Scientist: How does a nanobody grip a surface where methionines and aromatic rings lie among amides, hydroxyls and acids? It has to cover the greasy groups without stranding the polar ones. That is the problem posed by the DUF1307 domain-containing protein from Faecalicoccus.

The target sequence is: MNGGVMEVSSDFEYNKDKDIILSQKQHTLITVSDQNTYDQMVQTFQASQQANDYKDIKGVSYSFENNDENLSIDETIDINFNTISSDDYHVMVNGQTDVKGTSSPIISATKTKENLESMGFVCEMQ

The starting nanobody is: QVQLVESGGGLVQAGGSLRLSCAASGFTISTYRTYWYRQAPGKEREWVAAINSSGSTTRYADSVKGRFTISRDNAKNTVYLQMNSLKPEDTAVYYCNVFGRVGFIPRDIYWGQGTQVTVSA

Modelled complex:
Amino acid sequence: MNGGVMEVSSDFEYNKDKDIILSQKQHTLITVSDQNTYDQMVQTFQASQQANDYKDIKGVSYSFENNDENLSIDETIDINFNTISSDDYHVMVNGQTDVKGTSSPIISATKTKENLESMGFVCEMQ
Amino acid sequence: QVQLVESGGGLVQAGGSLRLSCAASGFTISTYRTYWYRQAPGKEREWVAAINSSGSTTRYADSVKGRFTISRDNAKNTVYLQMNSLKPEDTAVYYCNVFGRVGFIPRDIYWGQGTQVTVSA
């Protein structure tokens, strides 16, 4: 995003013994400084809902809220990994799959933490 | 340096066909989902079609199902919209868009400049 600030946080529930993710709640706040960029951003997020990328997927809750005064978008994505199918998860995650089958995806908590840290996130396990 | 450029718009009579192209430069489109949108004068931009990165999954708005086909040629770094059985209601500026995520983090959001499609009765 040109001329903007993005703040991202995710909370994961996981089974420590099995090293698997159970749920993820992600909050993304995007603020831009320019009206034209803001208008395009809002259209993009509205279009994502229209394209049904996340809407009506079992195990996924998606919403966003735009703020015309602050020129910001507040996006929330919740994923229940016990409910979402591997096929639906594959469709949602651009170009990333390591699962073949009909059951819910099994995703390593440790590998997820490593991946996020490689992207510059600070991760805490409790 | 990063661009999406739409082409192939024009004037066509109702019942006719057009093929729109969306050419990417400065980045590789093959790793992204790609979308077509349209905006008629005085109306909000509406989604038309979507294609995943490999081209194996396509989706369409109800108003264009059976008439429009989205496709991609990743070797040419280009996405297409084949529009058949055009109606005056399809008159709009057509835009292509890339919305990329790493995991679920928005990273790359690119729009083209648009190409005009006008369908005469």

Colleague: Every structure and effect here is computed rather than measured, and comes from comparing predicted interfaces. Each mutant is made from the running best and judged against it.

Scientist: What does F99V do in the binder's CDR3?

Colleague: It scores below the starting design. An aromatic ring gives way to a small branched side chain, but neither design docks reliably, so contacts cannot explain the result.

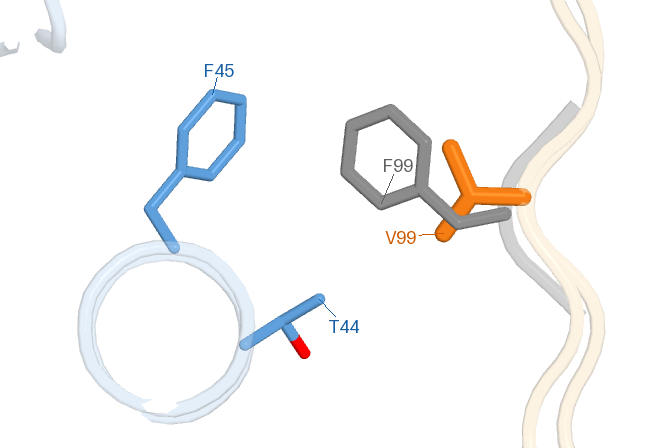
F99V is shown near target T44 and F45, with the old side chain gray, the new one orange and target residues blue. Each close-up shows one of several predicted models, with close polar atoms joined by dashes; the text counts only contacts that most of the models share.

Scientist: And R33L, in CDR1?

Colleague: Predicted affinity falls. Leucine removes a positive charge and offers hydrocarbon instead, but the nanobody still has no dependable placement from which to read a cause.

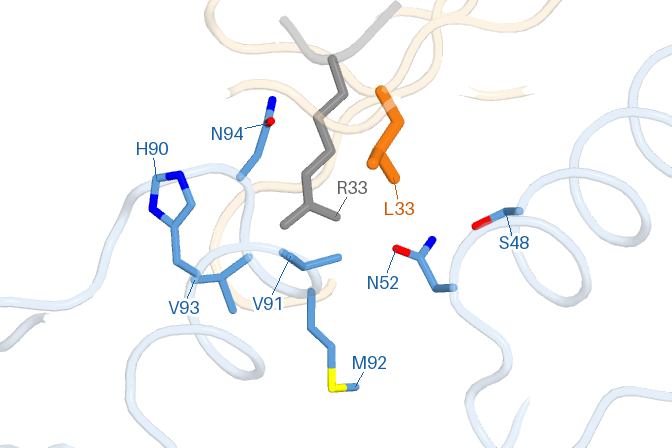
R33L is shown with target S48, N52, V91 and M92.

Scientist: What about Y32W and R33I in CDR1, with R101K in CDR3?

Colleague: That mutant underperforms in silico. CDR1 becomes more hydrophobic while CDR3 keeps its charge. The binding mode stays uncertain, and the starting design remains the running best.

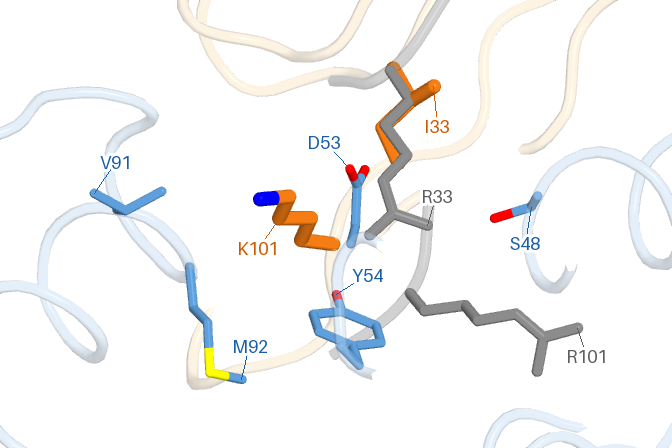
R101K and R33I appear near target D53, Y54 and M92, with the old binder laid onto the new pose.

Scientist: What happens with G103L in CDR3?

Colleague: Predicted affinity rises, and this becomes the running best. A credible pose emerges, with binder L103 resting against target M119. Leucine suits methionine's flexible, nonpolar side chain, and it also restricts the backbone more than glycine does. Either property could help settle the loop.

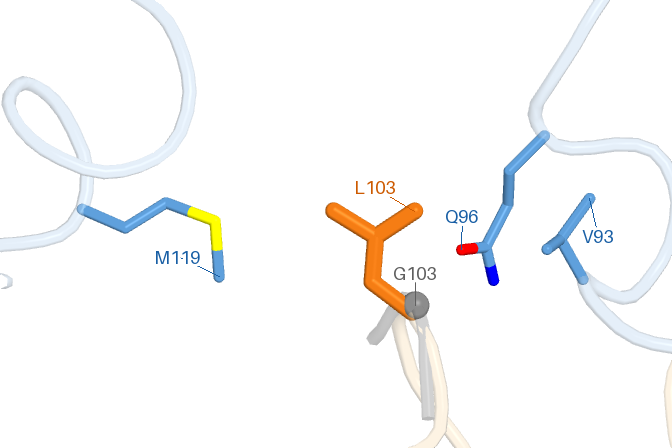
G103L is shown with target V93, Q96 and M119.

Scientist: With that leucine in place, how does R59Y in CDR2 fare?

Colleague: It scores far below the running best. Binder R59 lies against target A51, and with tyrosine the complex is no longer well defined. Perhaps a rigid ring cannot fit where arginine's flexible chain does.

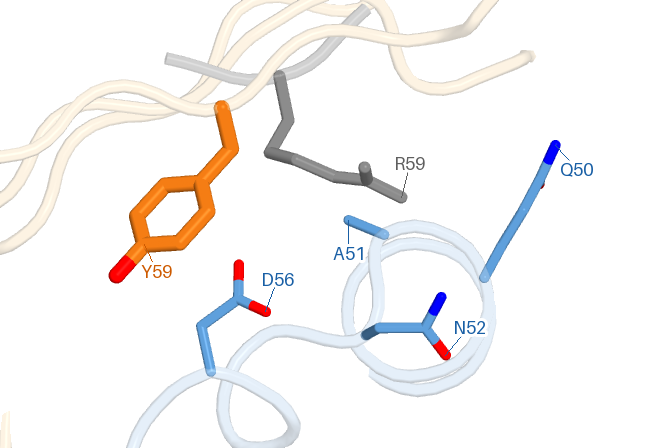
R59Y is shown with target Q50, A51, N52 and D56.

Scientist: And I105L in CDR3?

Colleague: Predicted affinity is much lower. Binder I105 nestles against target V8 and F121, whereas the leucine mutant finds no reliable pose. The two side chains have the same size, so their different branching may matter in this arrangement.

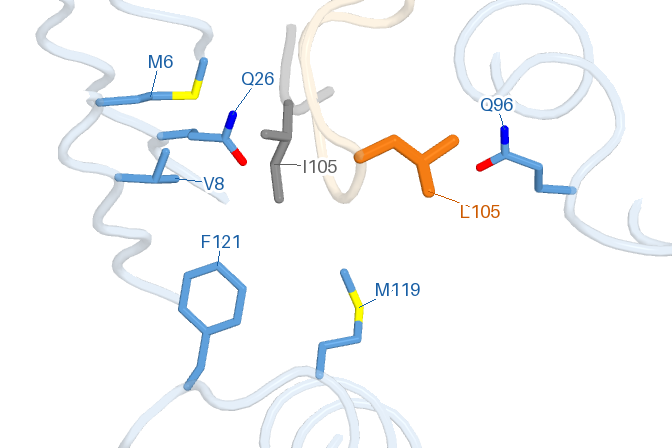
I105L appears near target V8, M119 and F121, with the mutant laid onto the earlier design's pose.

Scientist: What comes of S53Y in CDR2, together with G100R and R107Y in CDR3?

Colleague: Predicted affinity rises sharply, and all three are carried forward. None of the old residues has a steady target contact. Now binder Y53 leans on target V91, and binder R100 grazes target N94 and G95. Binder Y107 lies against target N2, I30 and M41, with a backbone hydrogen bond to that asparagine.

The pose also shifts. Binder N97 gains a hydrogen bond to target T44, binder R101 switches its hydrogen bond from target Y54 to T28, and binder F104 loses its packing against target Q24 and its backbone hydrogen bond to Q26. Covering nonpolar patches with tyrosine rings plausibly helps, but no single substitution can take the credit.

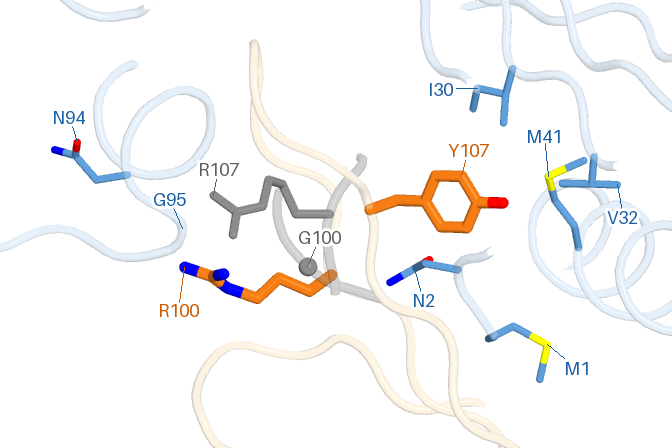
R107Y and G100R are shown with target N2, I30, M41, N94 and G95.

Scientist: How about R33K in CDR1, with R101K and I109V in CDR3?

Colleague: The combination is expected to hurt badly. In the running best, binder R33 forms a salt bridge with target D53, binder R101 forms one with target E75, and binder I109 sits against target M41, T44 and F45. The mutant has no trustworthy pose despite keeping both charges. Lysine lacks arginine's broad hydrogen-bonding head and valine is smaller than isoleucine, so any of these changes could matter.

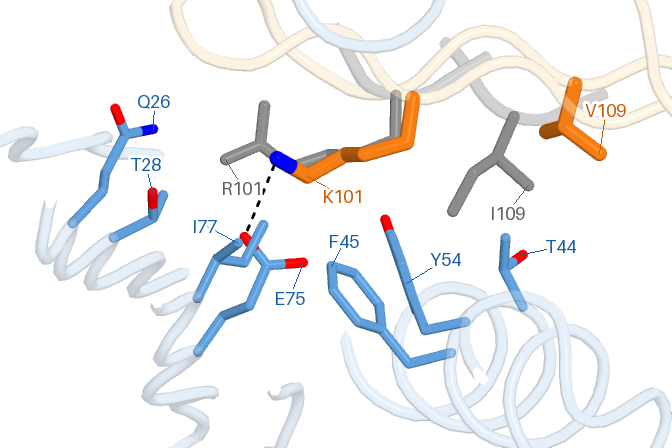
R101K and I109V are shown with target T28, T44, F45 and E75.

Scientist: What about T31F, Y53W and F99L, one in each CDR?

Colleague: Predicted affinity is lower. Binder F31 rests on target Q96, which threonine only brushes, and binder W53 reaches that glutamine while keeping target V91. However, binder F99 covers target T44, F45 and S48, and leucine retains only T44. Elsewhere, binder R101 trades its hydrogen bond to target T28 for one to Y54. The thinner packing on the helix may outweigh the gains.

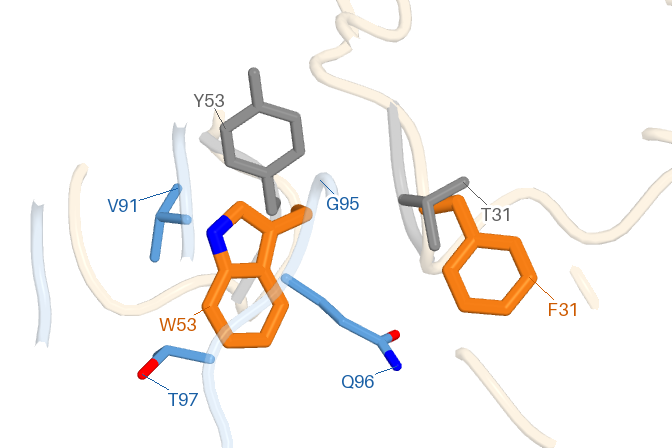
Y53W and T31F are shown with target V91, G95, Q96 and T97.

Scientist: And F99I by itself?

Colleague: It scores far below the running best. Isoleucine keeps target T44 and F45 but misses S48. Binder V102 also loses target V93 and N94, and binder R101 its hydrogen bond to target T28, despite some new packing elsewhere. I infer that phenylalanine's broad ring both covers the helix and positions CDR3, which fits the valine and leucine mutants too.

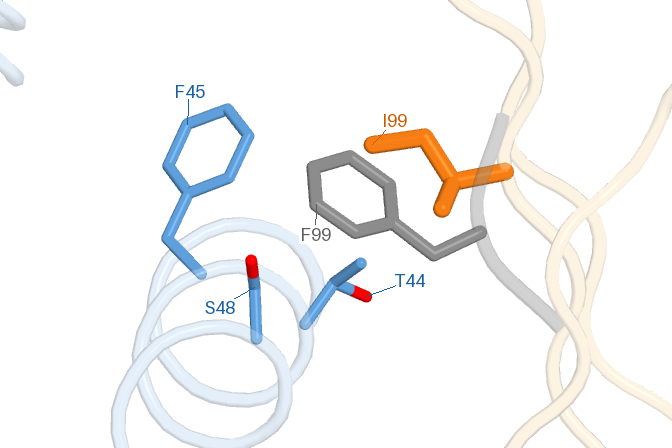
F99I is shown with target T44, F45 and S48.

Scientist: What do R33Y in CDR1 and L103I and I109E in CDR3 do together?

Colleague: Predicted affinity falls steeply, and the docking becomes uncertain. Tyrosine cannot replace the salt bridge to target D53. Binder L103 lies against target Q26 and M92 and bonds backbone to backbone with the latter, which isoleucine's branching might disturb. Glutamate at binder position 109 would put charge beside target M41 and F45. These possible costs cannot be separated.

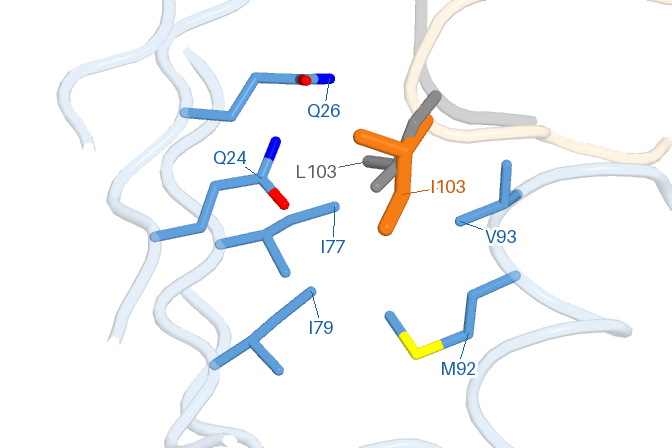
L103I is shown with target Q26, I77, I79 and M92.

Scientist: And Y53F in CDR2, with R101N and Y110I in CDR3?

Colleague: This mutant underperforms greatly in silico and has no settled pose. Phenylalanine keeps the ring that meets target V91, and binder Y110 only skims target M1 to begin with. That makes R101N my suspect, since short, neutral asparagine cannot form a salt bridge with target E75, though this mutant does not isolate it.

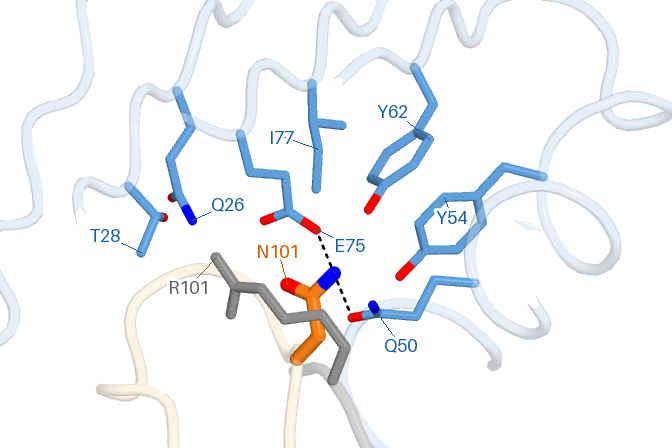
R101N is shown with target T28, Y54, E75 and I77.

Scientist: What does R101H do alone?

Colleague: Predicted affinity is far lower, and the placement becomes unreliable. Histidine is shorter than arginine and mostly uncharged, so it probably cannot serve both target T28 and E75. This is direct evidence that the predictions depend on binder position 101.

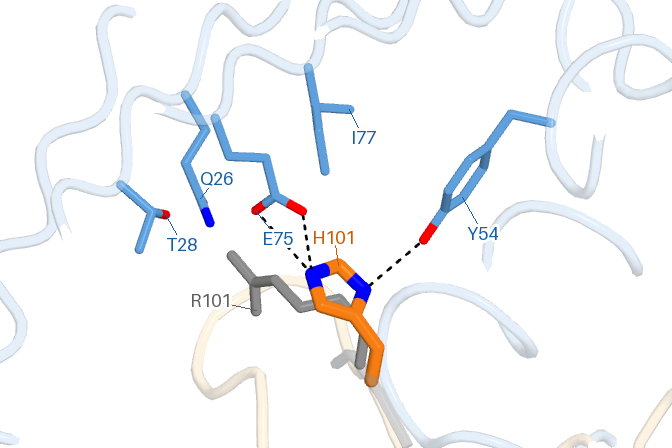
R101H is shown with target Q26, T28, Y54 and E75.

Scientist: How does I105E in CDR3 fare?

Colleague: It scores above the running best and takes its place. Since the pose shift, binder I105 only grazes target M6, and glutamate just brushes target M6 and V93. These contacts do not explain the gain. A charged group may suit a position that is now little buried, whereas I105L belongs to the earlier pose, where this residue has real packing to lose.

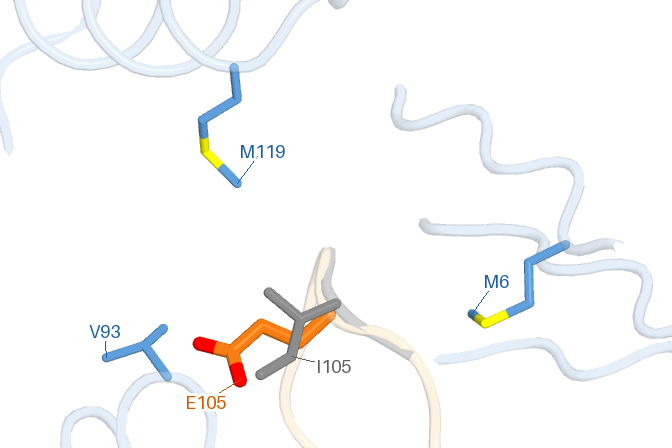
I105E is shown with target M6, V93 and M119.

Scientist: From there, what about L103G, Y107R and I109S, all in CDR3?

Colleague: Together they are expected to hurt. Binder L103 meets target I77 and M92, while glycine loses that packing and the backbone hydrogen bond to M92. Binder Y107 covers target I30 and M41, while arginine merely skims target M1 and N2. Binder I109 contacts target M1, M41 and T44, while serine offers a backbone hydrogen bond to target N2. The pose shifts, and the new contacts apparently cannot repay the lost hydrophobic packing.

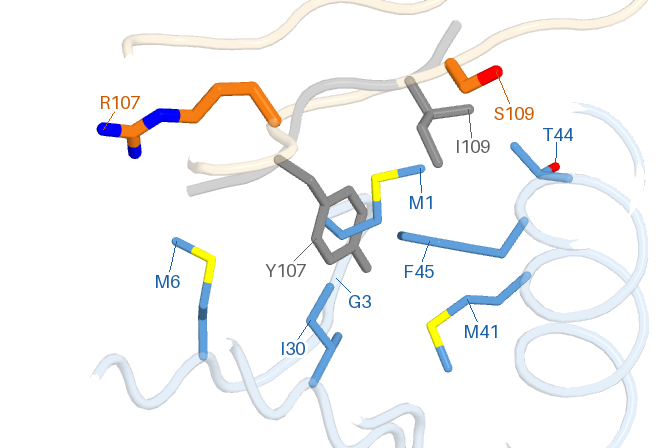
Y107R and I109S are shown with target M1, I30, M41 and T44.

Scientist: And F104M, in the same loop?

Colleague: Predicted affinity is about level, so the running best keeps phenylalanine. Methionine preserves contact with target Q26, L116 and F121, though not S10. A flexible hydrophobic chain seems able to stand in for the ring here.

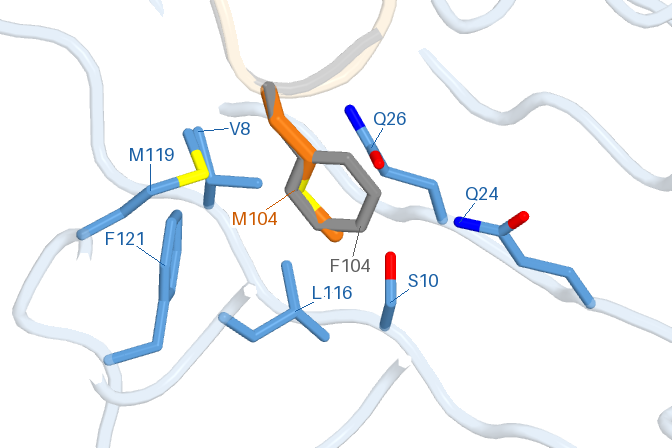
F104M is shown with target S10, Q26, L116 and F121.

Scientist: What happens with R101K, P106A and I109T in CDR3?

Colleague: The mutant scores far below the running best. Binder K101 keeps the salt bridge to target E75 and touches target I77, but loses the hydrogen bond to target T28. Binder T109 retains target T44 while giving up M1 and M41. Binder position 106 makes little contact either way, although removing proline may loosen the loop. Framework hydrogen bonds to target Q43 also disappear, so the damage may have several sources.

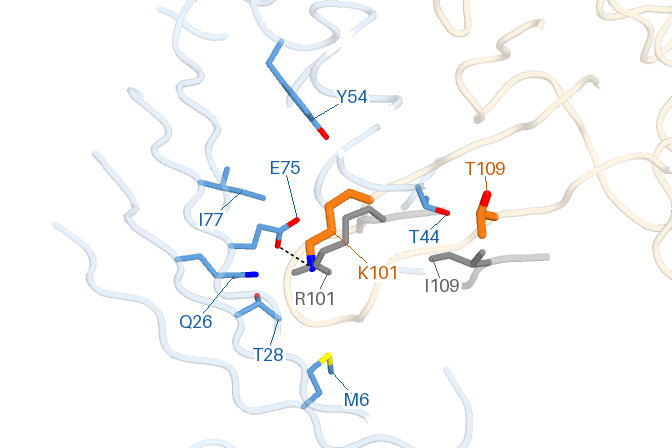
R101K and I109T are shown with target T28, T44, E75 and I77.

Scientist: Which design is best overall?

Colleague: The one carrying S53Y, G100R, G103L, I105E and R107Y. It scores far above the start and has a confidently predicted interface. Its sequence is: QVQLVESGGGLVQAGGSLRLSCAASGFTISTYRTYWYRQAPGKEREWVAAINYSGSTTRYADSVKGRFTISRDNAKNTVYLQMNSLKPEDTAVYYCNVFRRVLFEPYDIYWGQGTQVTVSA

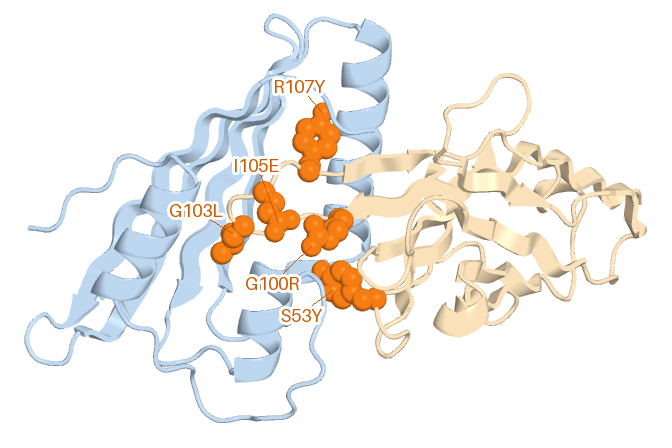
The whole final complex is shown with the target pale blue, the binder pale orange and side chains that differ from the start as orange spheres.

Scientist: So what does this target want from a binder?

Colleague: The predictions favor a CDR3 that combines hydrophobic packing with well-placed charge. Single substitutions support phenylalanine at binder position 99 against target T44, F45 and S48, arginine at 101 reaching target T28 and E75, and leucine at 103 beside target I77 and M92. Binder position 104 accepts phenylalanine or methionine, and the lightly engaged 105 prefers glutamate to isoleucine in this pose.

With evidence only from combined changes, the predictions also favor tyrosines at binder positions 53 and 107 over target V91 and I30, isoleucine at 109 against target M41, and arginine at 100, which ends up hydrogen bonding to the backbone of target N94. Binder R33 and R59, facing target D53 and A51, are worth keeping. The changes they disfavor are aliphatic replacements for binder F99, shorter side chains in place of binder R101 and, less certainly, small or polar residues where CDR3 covers the target's methionines at positions 41 and 92.